A glutamate near the end of the target chain meets the binder in several ways at once: through a salt bridge, hydrogen bonds and side-chain packing. It lies in a terminal strand of a cyclic nucleotide-binding domain-containing protein from Bacteroidia. An 84-residue minibinder pairs its third strand with this one and rests against the neighbouring helices.

Target sequence: MAVFNKHLELKGIADIKDFFIKKGILSEYKRNDLYVRQGEAHNHVGFILKGGFRYLGYTSDGKDQIVGYSFENDFVVDYGSFQIKKTSTVDAQAIKDSTVLNLTHNELNIFYDHFHNKNLRAELAETLLEDIYSRLVSLYCDSPKERYLKLIERYPEILNLVSLREIASFIKITPETLSRIRKNVIHEQTLI

Starting binder: GDQETKEKIIEALRKVIEKYPDEVSLSDAEWQELKRHVNAFDLAESKASITVGPFKILLILKPYGNSPDAPILLYITIYDKNAN

A model of the two together, with the target as the first chain:
Amino acid sequence: MAVFNKHLELKGIADIKDFFIKKGILSEYKRNDLYVRQGEAHNHVGFILKGGFRYLGYTSDGKDQIVGYSFENDFVVDYGSFQIKKTSTVDAQAIKDSTVLNLTHNELNIFYDHFHNKNLRAELAETLLEDIYSRLVSLYCDSPKERYLKLIERYPEILNLVSLREIASFIKITPETLSRIRKNVIHEQTLI
Amino acid sequence: GDQETKEKIIEALRKVIEKYPDEVSLSDAEWQELKRHVNAFDLAESKASITVGPFKILLILKPYGNSPDAPILLYITIYDKNAN
Repeated sequence: MAVFNKHLELKGIADIKDFFIKKGILSEYKRNDLYVRQGEAHNHVGFILKGGFRYLGYTSDGKDQIVGYSFENDFVVDYGSFQIKKTSTVDAQAIKDSTVLNLTHNELNIFYDHFHNKNLRAELAETLLEDIYSRLVSLYCDSPKERYLKLIERYPEILNLVSLREIASFIKITPETLSRIRKNVIHEQTLI
Repeated sequence: GDQETKEKIIEALRKVIEKYPDEVSLSDAEWQELKRHVNAFDLAESKASITVGPFKILLILKPYGNSPDAPILLYITIYDKNAN
């Protein structure tokens, strides 16, 4: 199955999800509610049972900028700041009504301490680093059209989950540029 | 089986290409080449990126449900490599 975030393909992810199901504390979010607020301390990771989240940074003039997503069956967290116990660098905001199972930093440490693969946390961090670095290189080196096409190849379902305006923000192009690109790209889906 | 699924992919591609005659036009040779790529596609890989003439064709297969008999959701993306 195609996944939006590559860490979902890592061995051991199913065991982490099972731990959230067994031990996690349920919370509910309405569309636009914040899971994490920029500049605030946070001590939790969420497993998304239903719904999804966008990650927002803000430009110097106060405009929001989408920097990532976590969709259903994924995790919601500002992972970097969570890991080093610093305040969040982003807002994590519900894109629709969402249900989340939560664990604290300490509860996740209990999981890692008792899990047979003592390298799992490092493997997760390495996977996140590789994915973030690849996206950084793409932002510097790829054309707008290449960025759009790579996104669709990675996760075509995104066209059904978020608006085109959000997609344009996420790949750092204007909505007008995205509209122009899409005029030259055929997208169809069908059941077979 | 796999052959039936490939035949459905080919029919879906035919319909999409016919729907967009101003954006994509394949010669008979190019159409036969596209069919050869689909027939050679390993469906377990769930993704294929096919180049035919100036066109790039991306096929993505996603199970629509959890059963082994679930229908397949096919995503088709087509673009001209040289168009702006």

None of these binders has been made or assayed, and all structures and outcomes are computed. Every edit is to the binder, and the starting design is the first running best.

## Mutant 1

Two loop residues change: E to M at position 23 and S to L at position 46. E23 only grazes target I186, and S46 has no lasting contact. Does this mutant bind better or worse than the running best?

Prediction: Better, and both edits carry forward. M23 lies against target N184, V185 and I186, and L46 reaches target M1, although binder D80 loses its backbone hydrogen bond to target K145. Added nonpolar packing probably helps, but neither edit can take sole credit.

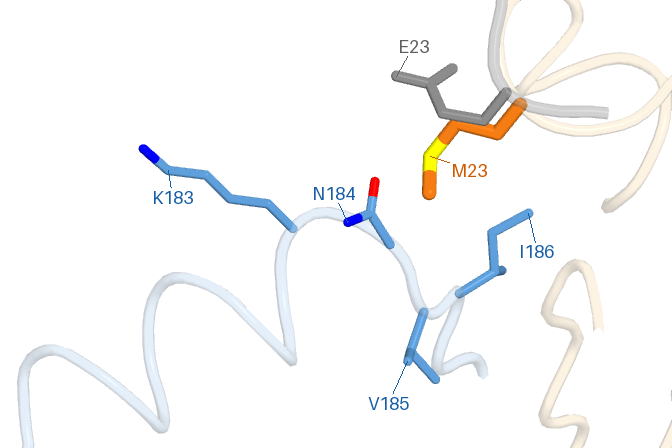
E to M at position 23, with the old side chain gray, the new one orange and target K183, N184, V185 and I186 blue. The close-ups each come from a single predicted structure, whose polar contacts are dashed; the text counts only contacts that most of the models share.

## Mutant 2

The edits are A to T at position 12, in the first helix, and Y to F at loop position 20. A12 brushes target T190, while Y20 contacts target I186 and E188 and hydrogen-bonds to the latter. Does this mutant bind less well than the running best?

Prediction: No, about as well, and the running best stays. T12 skims target T190 and I192. F20 keeps the packing without the hydrogen bond, suggesting that the hydroxyl is dispensable.

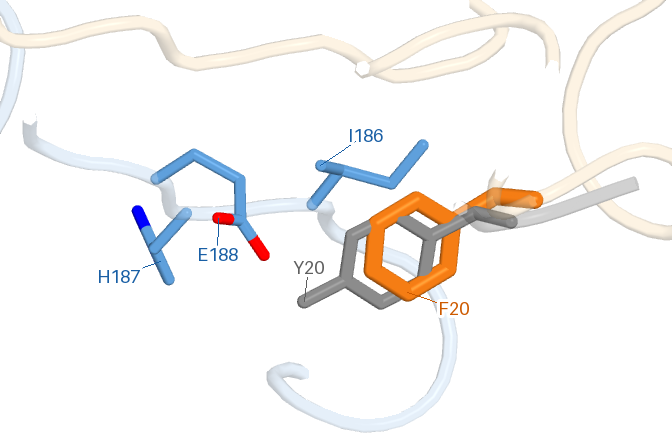
Y to F at position 20, beside target I186, H187 and E188.

## Mutant 3

Binder K19, in the first helix, leans on target E188 and forms a salt bridge with it. Is the binder improved by K to A at position 19?

Prediction: It appears not; little changes, and K19 stays. Alanine makes no persistent contact with the target. The lost salt bridge may be worth little because water competes for both charges.

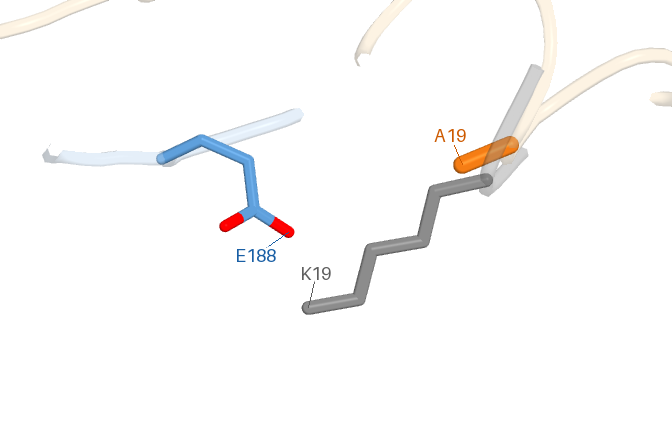
K to A at position 19, with target E188.

## Mutant 4

In the binder's third strand, L73 rests against target T190 and L191. Would you keep or drop L to F at position 73?

Prediction: Drop it; binding suffers. F73 retains target L191 but loses T190. A flat, rigid ring probably fits this stretch of strand less well than branched leucine, though both are hydrophobic.

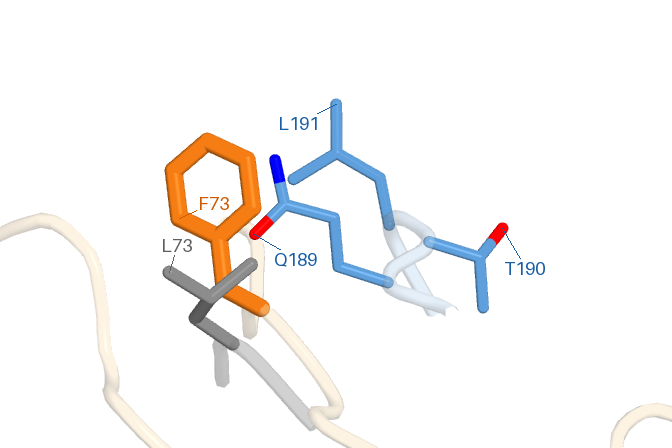
L to F at position 73, alongside target Q189, T190 and L191.

## Mutant 5

Binder T5, early in the first helix, makes glancing contact with target I192. Does T to I at position 5 leave binding better or worse?

Prediction: Neither; binding looks about equal, and T5 stays. Isoleucine also only grazes target I192, so it seems too distant for its extra hydrophobicity to count.

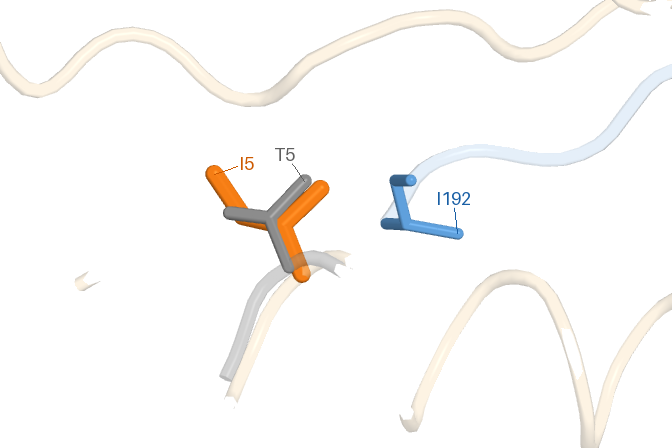
T to I at position 5, near target I192.

## Mutant 6

The binder's loop residue M23 covers target N184, V185 and I186. With M to Q at position 23, does the mutant bind less well than the running best?

Prediction: No, just as well, though M23 is retained. Glutamine packs against target I186 alone, so methionine's wider reach seems unnecessary. The gain in mutant 1 may instead come from L46, from removing the charge of E23, or from the I186 contact that methionine and glutamine share.

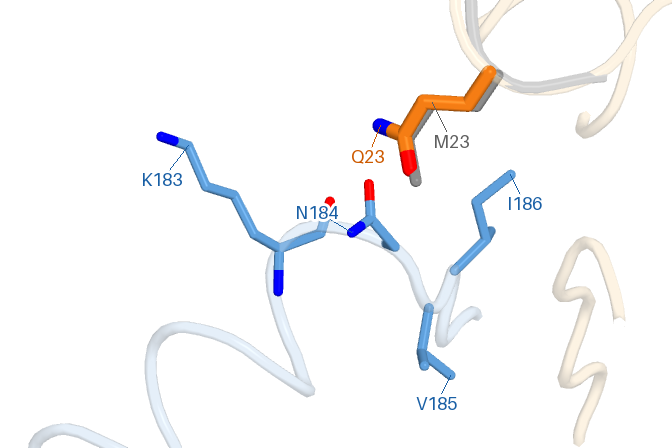
M to Q at position 23, beside target K183, N184, V185 and I186.

## Mutant 7

K8, in the binder's first helix, lies against target I192. Is the binder improved by K to M at position 8?

Prediction: It appears not; binding holds level, and K8 stays. Methionine touches the same target residue. The hydrocarbon stem of lysine probably already supplies what this contact needs.

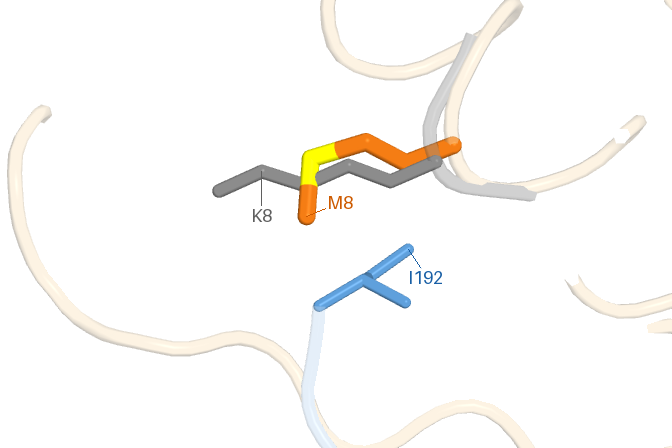
K to M at position 8, with target I192.

## Mutant 8

This mutant combines T to Y at position 5 with I to K at position 76. Helical T5 brushes target I192, and I76, in the third strand, pairs its backbone with target E188. Would you keep the combination or drop it?

Prediction: Drop it; binding weakens. Y5 now packs against target I192. K76 keeps the backbone pairing, lies against target E188 and adds hydrogen bonds to that residue's backbone and to target T190. Binder A12 also settles against T190, but binder L73 and L74 lose their packing there, and L74 loses target I192.

A charged lysine may disturb the packing around the paired strands by more than its new bonds repay. However, tyrosine at position 5 is not tested alone and could share the blame.

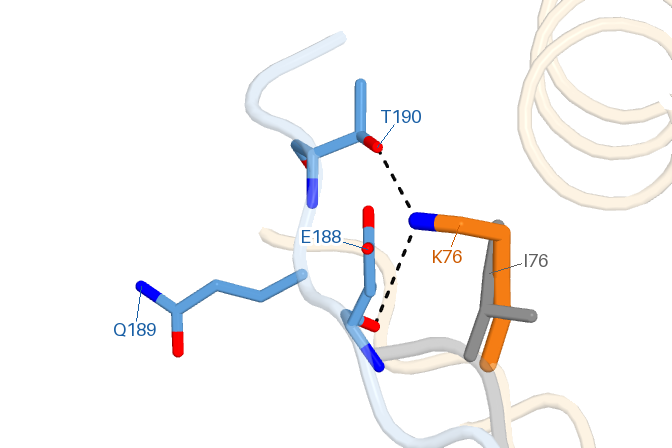
I to K at position 76, alongside target E188, Q189 and T190.

## Mutant 9

From the binder's third strand, Y75 touches target P156 and E157 in a helix, and target Q189 in the terminal strand. After Y to W at position 75, does the mutant hold the target more firmly or less firmly than the running best does?

Prediction: Less firmly, so Y75 stays. Tryptophan keeps the same partners. Binder T77 gains packing with target H187 and binder D80 regains its bond to target K145, while binder L73 loses target T190. The larger ring may nudge the strands out of their best fit, though these mixed changes do not settle the cause.

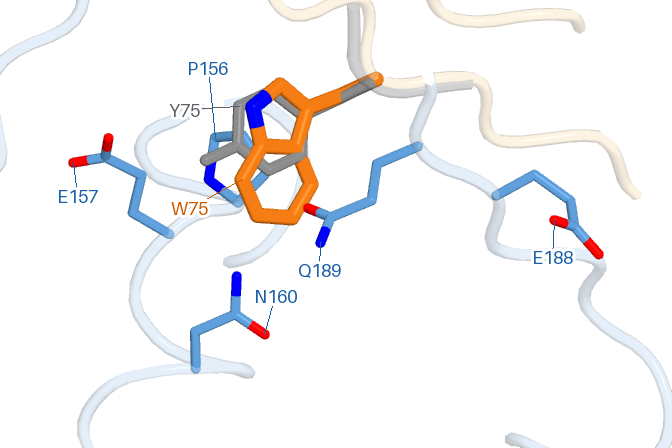
Y to W at position 75, among target P156, E157, N160 and Q189.

## Mutant 10

I60, in the binder's second strand, sits against target E153 and P156. With I to T at position 60, does the mutant bind less well than the running best?

Prediction: No, it binds better and becomes the running best. T60 keeps only target P156, but other binder residues gain: K47 touches target A2 and hydrogen-bonds to the backbone of target R154, and Y75 hydrogen-bonds to target N160. A smaller, more polar side chain that still suits a strand may sit more comfortably near charged E153 and let the surfaces draw closer.

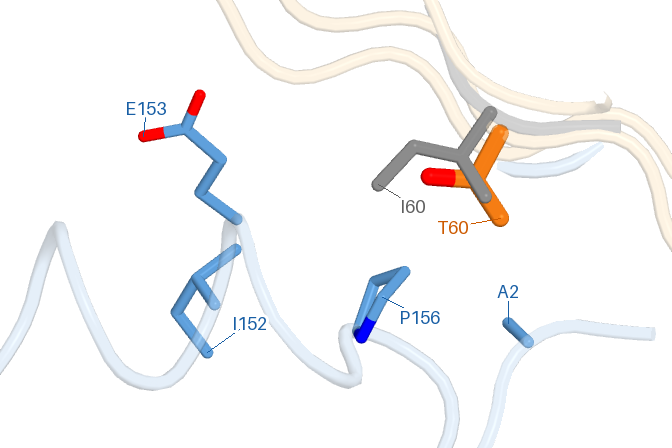
I to T at position 60, with target A2, I152, E153 and P156.

## Mutant 11

N39, in the binder's second helix, has no regular partner on the target. Is the binder improved by N to D at position 39?

Prediction: It appears not; binding is much the same, and N39 stays. Aspartate finds no partner either, so the new charge is probably too remote to matter.

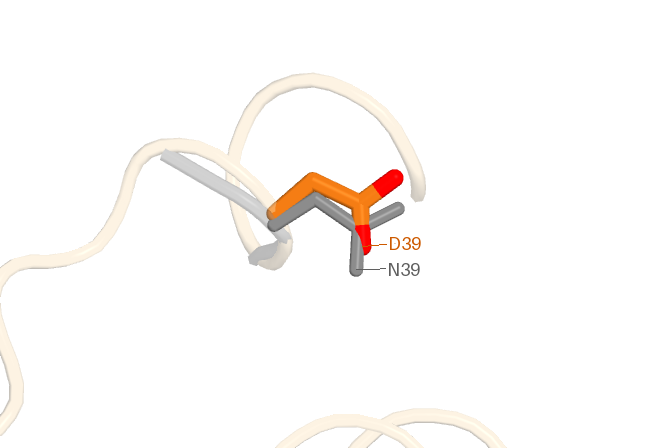
N to D at position 39, with no target residue near enough to show.

## Mutant 12

K47, in the binder's first strand, touches target A2 and hydrogen-bonds to the backbone of target E153 and R154. Would you keep or drop K to S at position 47?

Prediction: Either way; binding hardly shifts, and K47 stays. Serine gives up all these contacts. Holding a flexible lysine in place may cost about what its bonds return, which also argues against crediting them for the gain in mutant 10.

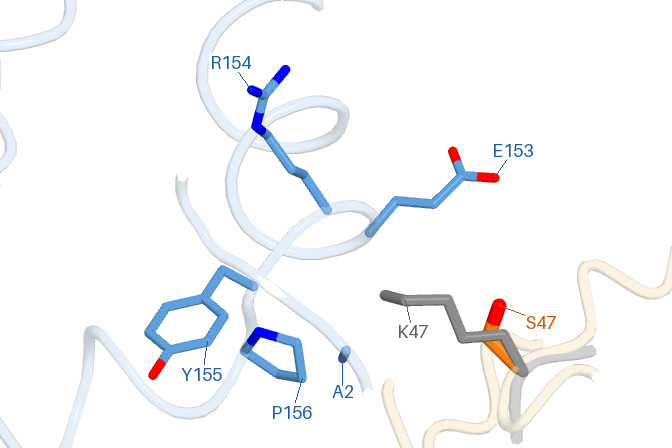
K to S at position 47, near target A2, E153 and R154.

## Mutant 13

The edits are Y to Q at loop position 20 and I to Y at position 78, in the third strand. Y20 touches target I186 and E188, hydrogen-bonding to the latter, while I78 meets I186 through both backbone and side chain. Is binding better or worse?

Prediction: Worse, and neither edit is kept. Q20 holds target I186 but loses E188, while Y78 keeps the old contacts. Binder T77 gains packing and a hydrogen bond with target H187, but binder M23 and V24 lose target V185 and I186, respectively. The nonpolar cluster around I186 seems to loosen, whether from the missing ring at 20, the added bulk at 78, or both.

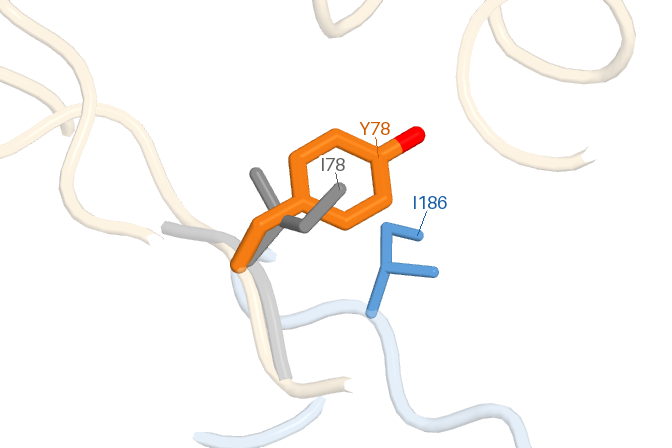
I to Y at position 78, against target I186.

## Mutant 14

T60, in the binder's second strand, rests on target P156. With T to P at position 60, does the mutant bind less well than the running best?

Prediction: Yes, far less well, so T60 stays. Proline still touches target P156, and binder T77 gains packing and a hydrogen bond with target H187. Binder K47 loses its bonds to target E153 and R154, and binder L73 loses target T190. Since the K47 bonds look dispensable, the likelier cause is a distorted sheet: proline restricts the backbone and lacks the amide hydrogen used in strand pairing.

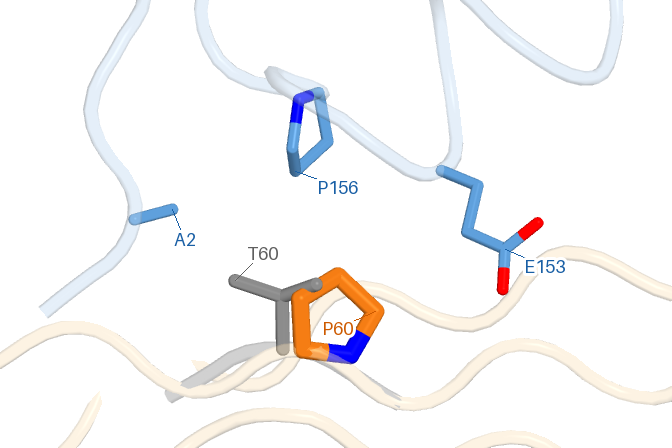
T to P at position 60, with target A2, E153 and P156.

## Mutant 15

Here L to I at position 46 accompanies I to M at position 78. Loop residue L46 touches target M1, and strand residue I78 packs and pairs with target I186. Is the binder improved?

Prediction: It appears not; binding is about equal, and neither edit is kept. I46 touches target M1 and A2, and M78 preserves the contacts with target I186. Binder K47 loses target A2, and binder T77 gains a hydrogen bond to target H187. Both positions seem to accept a similar nonpolar side chain, though opposing effects could cancel.

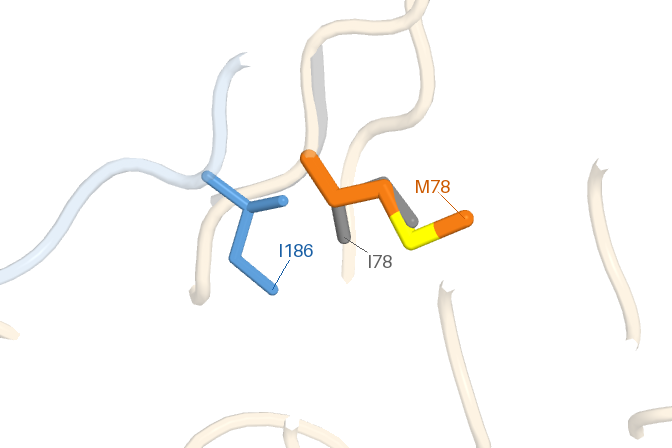
I to M at position 78, against target I186.

## What the target wants

The best design overall is mutant 10, predicted to bind far better than the start. It carries E to M at position 23, S to L at position 46 and I to T at position 60.

Final binder: GDQETKEKIIEALRKVIEKYPDMVSLSDAEWQELKRHVNAFDLAELKASITVGPFKILLTLKPYGNSPDAPILLYITIYDKNAN

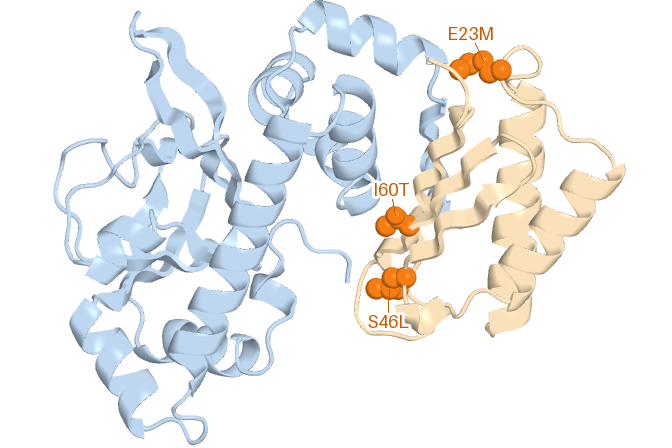
The final complex, with the target pale blue, the binder pale orange and the side chains that differ from the start as orange spheres.

The predictions favor an undisturbed strand pairing, in which binder I72, L74, I76 and I78 bond to the backbone of target I192, T190, E188 and I186. Along that binder strand, they prefer leucine to phenylalanine at 73 and tyrosine to tryptophan at 75. Less certainly, because the edits come in pairs, they favor medium-sized nonpolar side chains at 76 and 78, and an aromatic ring at loop position 20.

Facing target P156, binder position 60 does best with small, polar threonine. Methionine or glutamine at 23, together with leucine or perhaps isoleucine at 46, suits the loops. Positions 5, 8, 19, 39 and 47 tolerate the single edits tried, even when a salt bridge or hydrogen bonds disappear. The predictions argue against larger rings along the pairing strand, probably against lysine at 76, and most strongly against proline at 60.